The target was profilin, from Nonomuraea: MDVLQHCVDYDVIGSGKFSSAAVIGLDGELLAASEGYAPSPQERHAIVDGFEDLSRVEAAGLKLCGQKFFFISFTGRSLYLKRGPDGAIVVKIKRSIIVAQYVAPIQAPEAGPILESIADELISAGY

The starting binder was a nanobody (VHH) of 123 residues: QVQLQESGGGLVQAGGSLRLSCAASERLFDSMRLGWFRQAPGREREFLAQIGWSSNLIYYAESVKDRTTISRDNAKNTVYLEMNNLNADDTGIYFCAAVGLFGGPKAEEYDYWGQGTQVTVSS

The site lay mainly on helices near the target's two ends, one stretch bearing V3, H6, C7, Y10 and D11, the other P113, I114, S117, I118, E121, L122 and S124. It thus mixed nonpolar surface with hydroxyl groups and two acidic side chains. Residues are numbered sequentially along each chain, without an antibody scheme.

Each variant was built on the best design so far, the incumbent, and compared with it. All structures and effects on binding were computed, and none was tested in the laboratory.

## Variant 1: G52S

The binder's G52, in CDR2, only grazed the target's E121. With serine there, the design ranked worse. No reliable binding pose emerged, and so marginal an original contact did little to explain the result.

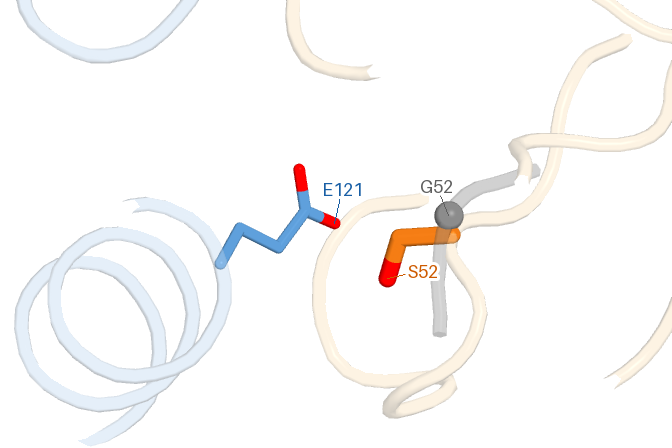
G52S near the target's E121, with the old side chain gray, the new one orange and target residues blue, as in all close-ups. The close-ups each come from a single predicted structure, whose polar contacts are dashed; the description keeps to bonds found in a majority of the models.

## Variant 2: R33Y

In the binder's CDR1, R33 formed salt bridges with both D11 and E121 of the target. The calculation strongly disfavored tyrosine and could not place the variant with confidence. A neutral ring cannot form salt bridges, so the mutation probably removed a link to both halves of the site.

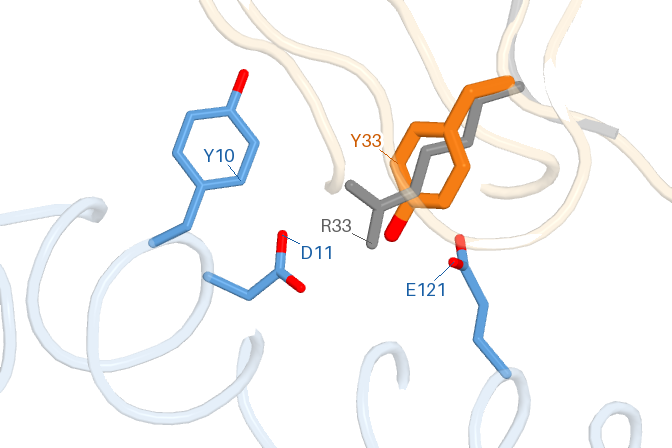
R33Y, superimposed on the incumbent's pose, with the target's Y10, D11 and E121.

## Variant 3: Y59V

The binder's Y59, in CDR2, lay against the target's Y10 and D11 and hydrogen-bonded to D11. Valine ranked worse and gave no dependable pose. Its branching close to the backbone may have suited the position poorly, though no contacts were available to confirm this.

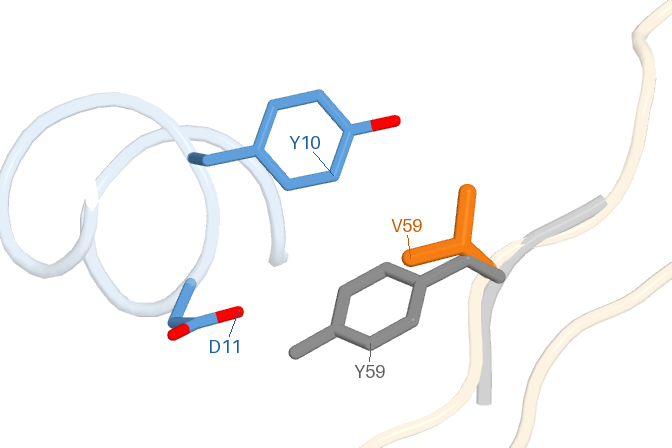
Y59V beside the target's Y10 and D11.

## Variant 4: R33K

Lysine replaced the binder arginine that bridged the target's D11 and E121, keeping the positive charge. The variant ranked far worse, and its placement was uncertain. Charge alone was apparently insufficient: arginine's broad guanidinium group can donate hydrogen bonds to two carboxylates more readily than lysine's compact amino group.

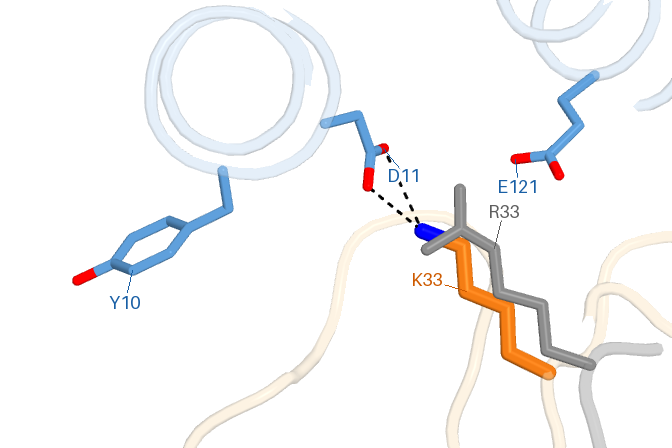
R33K with the target's Y10, D11 and E121.

## Variant 5: R33F, Y59H and F102L

These mutations changed the binder's salt-bridging R33, its Y59 beside the target's Y10 and D11, and its F102 in CDR3. F102 had touched the target's V3, C7, D11, E121 and L122, while its backbone hydrogen-bonded to H6.

The combination was heavily disfavored, with no trustworthy pose. Losing the salt bridges could have been enough, but the three effects could not be separated.

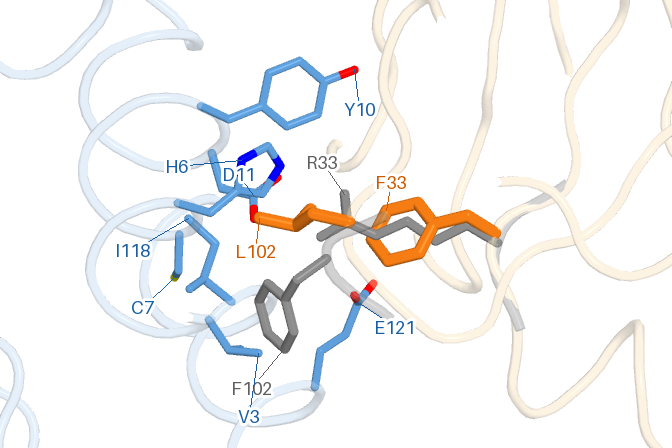
F102L and R33F, overlaid on the incumbent's pose, among target residues including V3, C7, D11 and E121.

## Variant 6: N56D

N56, in the binder's CDR2, rested on the target's P113 and I114 and hydrogen-bonded to S117. Aspartate, similar in shape but negatively charged, ranked worse. The pose was unresolved; one plausible cost was stripping water from a carboxylate beside a largely nonpolar patch.

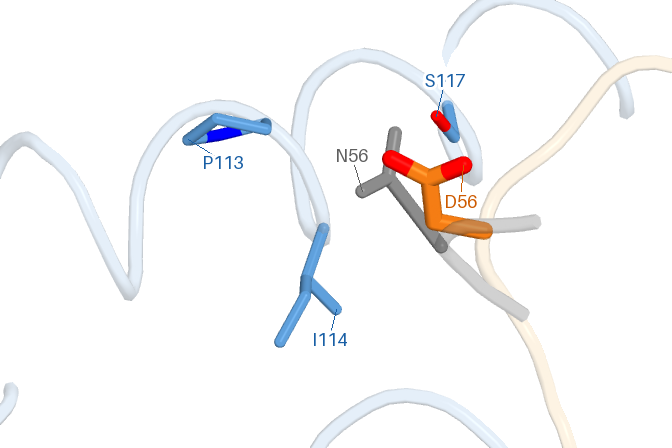
N56D, laid onto the incumbent's pose, with the target's P113, I114 and S117.

## Variant 7: P105A

The binder's P105, in CDR3, leaned on the target's Y10. Alanine left the ranking essentially unchanged and was not kept. It scarcely reached Y10, while the binder's F102 traded contacts with the target's C7, D11 and E121 for one with Y127. The proline ring therefore seemed dispensable here.

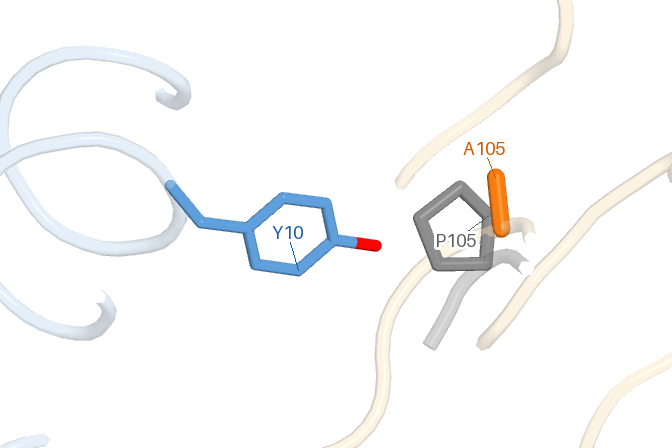
P105A next to the target's Y10.

## Variant 8: Y59L

Leucine took the place of the binder's Y59, which contacted the target's Y10 and hydrogen-bonded to D11. The calculation had no clear preference, so the starting design remained the incumbent. L59 met the target's G14, and the backbone of the binder's G104 gained a hydrogen bond to the target's H6. Either these contacts compensated, or tyrosine had contributed less than it appeared to.

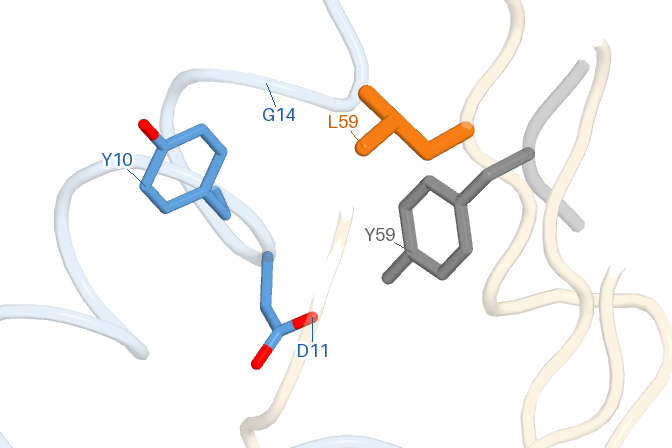
Y59L with the target's Y10, D11 and G14.

## Variant 9: G52S, N56Y and F102L

Three binder residues changed together: G52 at the edge of the target's E121; N56, which met P113, I114 and S117; and F102, which spanned the site from V3 and C7 to E121 and L122. This variant ranked far better and became the incumbent, carrying all three mutations forward.

S52 still only brushed E121, and Y56 lay on P113. L102 sat against E121 and L122, its backbone now hydrogen-bonding to E121 instead of H6. Elsewhere, the binder's Q50 gained a hydrogen bond to the target's Y10, and its L57 and Y59 reached the target's I114 and G14, respectively. The binder's W53 lost its hold on E121 and S124.

An aromatic ring against proline and a repositioned CDR3 may both have helped, but no single mutation could be credited. G52S had ranked worse alone, a reminder that a disfavored mutation can belong to a favored combination.

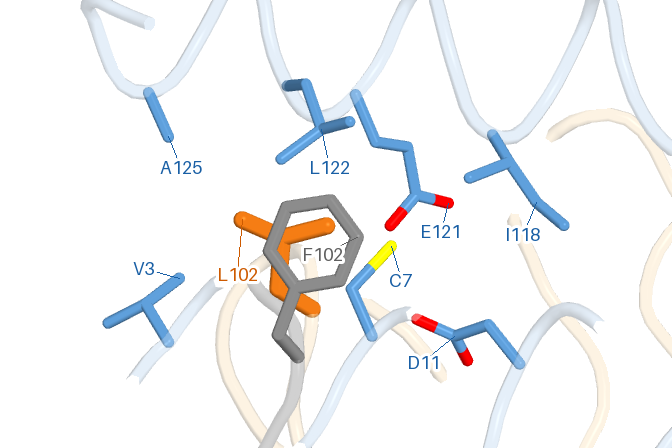
F102L among target residues including V3, C7, E121 and L122.

## Variant 10: R33H

In the new incumbent, R33 still paired with the target's D11 and E121. Histidine was strongly disfavored and yielded no convincing pose. Being shorter and mostly uncharged at neutral pH, it presumably could not engage both acids.

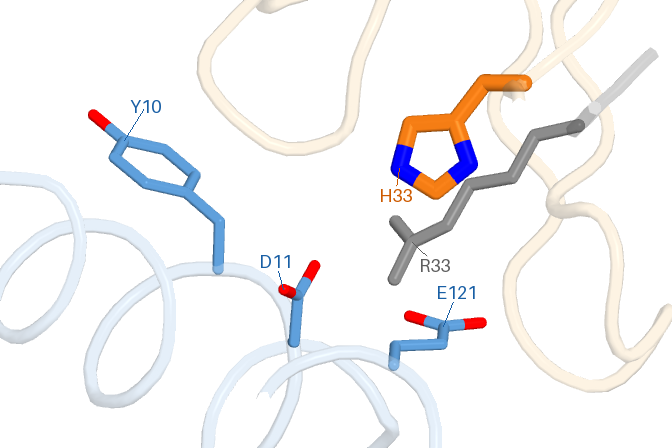
R33H near the target's Y10, D11 and E121.

## Variant 11: Y59S, L101F and P105F

The binder's Y59 now touched the target's Y10, D11, G14 and S15, hydrogen-bonding to both the side chain and backbone of D11. In CDR3, L101 contacted the target's E121, and P105 its Y10. Mutating all three produced a far worse ranking and no settled pose. Two added rings may have crowded CDR3, although the serine's share was unknown.

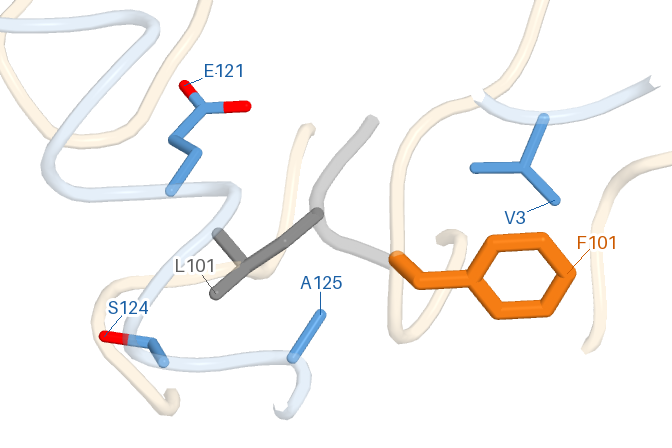
L101F with the target's V3, E121, S124 and A125.

## Variant 12: L102A

The binder's L102 nestled against the target's E121 and L122, with a backbone hydrogen bond to E121. Trimmed to alanine, it left the design ranked far worse.

A102 lost those contacts and merely skimmed the target's H6. The wider interface shifted too: among other changes, the binder's S31 met the target's S124, and its L57 left the target's I114 and S117 for D11. Leucine's nonpolar bulk probably anchored the loop and positioned its backbone for hydrogen bonding.

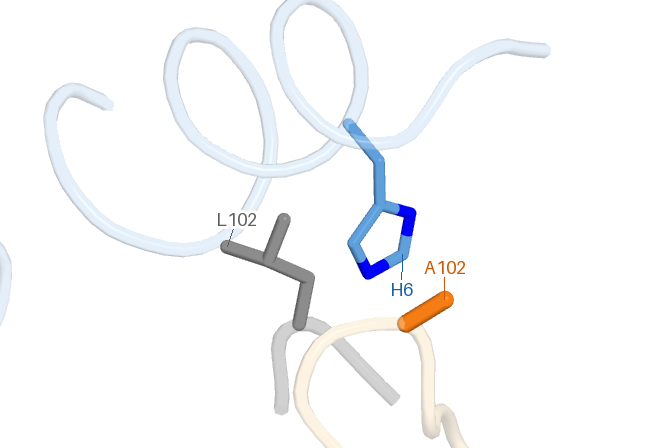
L102A near the target's H6, with the incumbent superimposed on the variant's pose.

## Variant 13: Y59T, L101F and P105V

Threonine replaced the binder's Y59, which lay over the target's Y10, D11, G14 and S15. Phenylalanine replaced L101 beside the target's E121, and valine replaced P105 beside Y10. The calculation disfavored this set by a wide margin and found no reliable pose. L101F, shared with variant 11, was a reasonable suspect but was never tried alone.

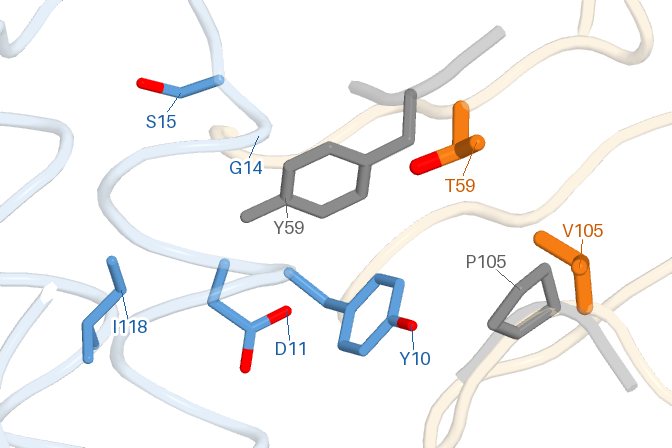
Y59T and P105V with the target's Y10, D11, G14, S15 and I118.

## Variant 14: W53R

W53, in the binder's CDR2, had no consistent contact with the target in the incumbent. Arginine was favored by the calculation and was carried forward.

R53 hydrogen-bonded to the target's S124. Meanwhile, the binder's L57 withdrew from the target's I114 and S117, and its Y59 lost the bond to D11's backbone. A flexible hydrogen-bond donor probably served better than an idle ring, and its positive charge may have complemented the target's nearby D120 and E121, although no salt bridge was seen.

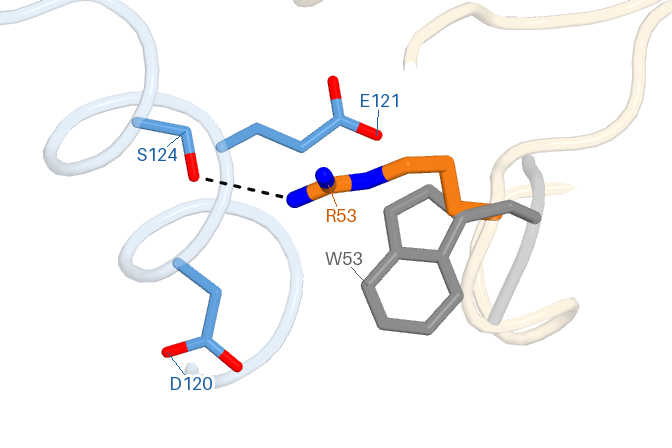
W53R beside the target's D120, E121 and S124.

## Variant 15: Y59W, G103S and G104S

The binder's Y59 still lay against the target's Y10 and D11, hydrogen-bonding to the latter, while G103 and G104 in CDR3 made only glancing contact with H6 and Y10. The triple mutant ranked worse.

W59 kept only the Y10 contact, S103 grazed H6, and the backbone of S104 hydrogen-bonded to H6. The binder's Q50 lost its bond to Y10, while its Y56 reached the target's S117. The larger ring or a less flexible loop could have been responsible.

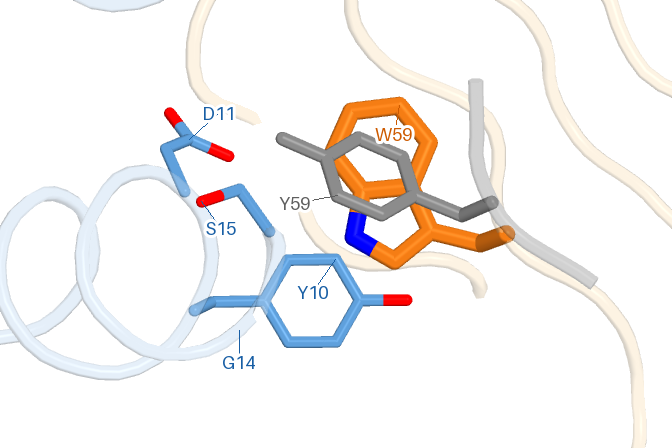
Y59W with the target's Y10, D11, G14 and S15.

## Variant 16: R33W

Tryptophan replaced the binder's R33 between the target's D11 and E121. The result ranked far worse, without a credible pose. As with the other replacements here, the likely cause was the loss of a group able to pair with both carboxylates.

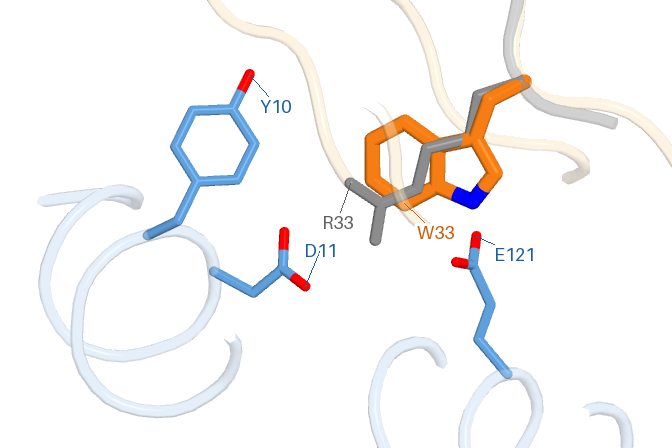
R33W, overlaid on the incumbent's pose, with the target's Y10, D11 and E121.

## Variant 17: Y59G

Glycine removed the side chain of the binder's Y59, which had contacted the target's Y10 and D11 and hydrogen-bonded to D11. The variant ranked better and became the incumbent.

G59 hardly met Y10. However, the binder's Q50 now rested against Y10 instead of hydrogen-bonding to it, and its L57 regained the target's I114 and S117. Removing the ring may have let these neighbors settle, so that the benefit arose away from the mutated position.

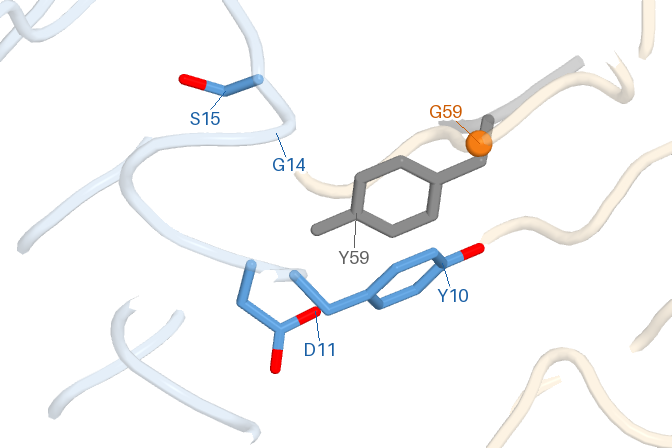
Y59G near the target's Y10, D11, G14 and S15.

## The resulting design

The best design carried G52S, W53R, N56Y, Y59G and F102L. It ranked far better than the start, and its interface was predicted with confidence.

Its sequence was: QVQLQESGGGLVQAGGSLRLSCAASERLFDSMRLGWFRQAPGREREFLAQISRSSYLIGYAESVKDRTTISRDNAKNTVYLEMNNLNADDTGIYFCAAVGLLGGPKAEEYDYWGQGTQVTVSS

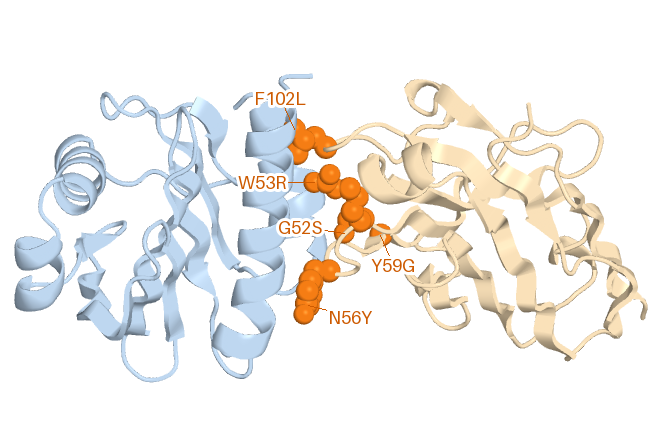
The whole final complex, with the target pale blue, the binder pale orange and side chains that differ from the start as orange spheres.

Against this target, the predictions most consistently favored arginine at binder position 33, bridging the target's D11 and E121. They also favored a substantial nonpolar side chain at 102, where leucine finally contacted the target's E121, L122, A125 and Y127 and hydrogen-bonded to E121 through its backbone. The binder's L101, G104 and P105 added contacts with the target's E121, H6 and Y10, respectively.

In CDR2, the favored arrangement laid Y56 and L57 over the target's nonpolar P113, I114 and I118, with the binder's S54 hydrogen-bonding to S117 and its Q50 against Y10. Arginine was preferred to tryptophan at 53, although its bond to S124 was not among the final contacts. Position 59 needed no side chain in the final setting.

The calculations argued against replacing R33, even with lysine, and against alanine at 102, aspartate at 56 or valine at 59. Phenylalanine at 101, bulkier residues at 105 and serines at 103 and 104 also warranted caution, though they were disfavored only in combination with other mutations.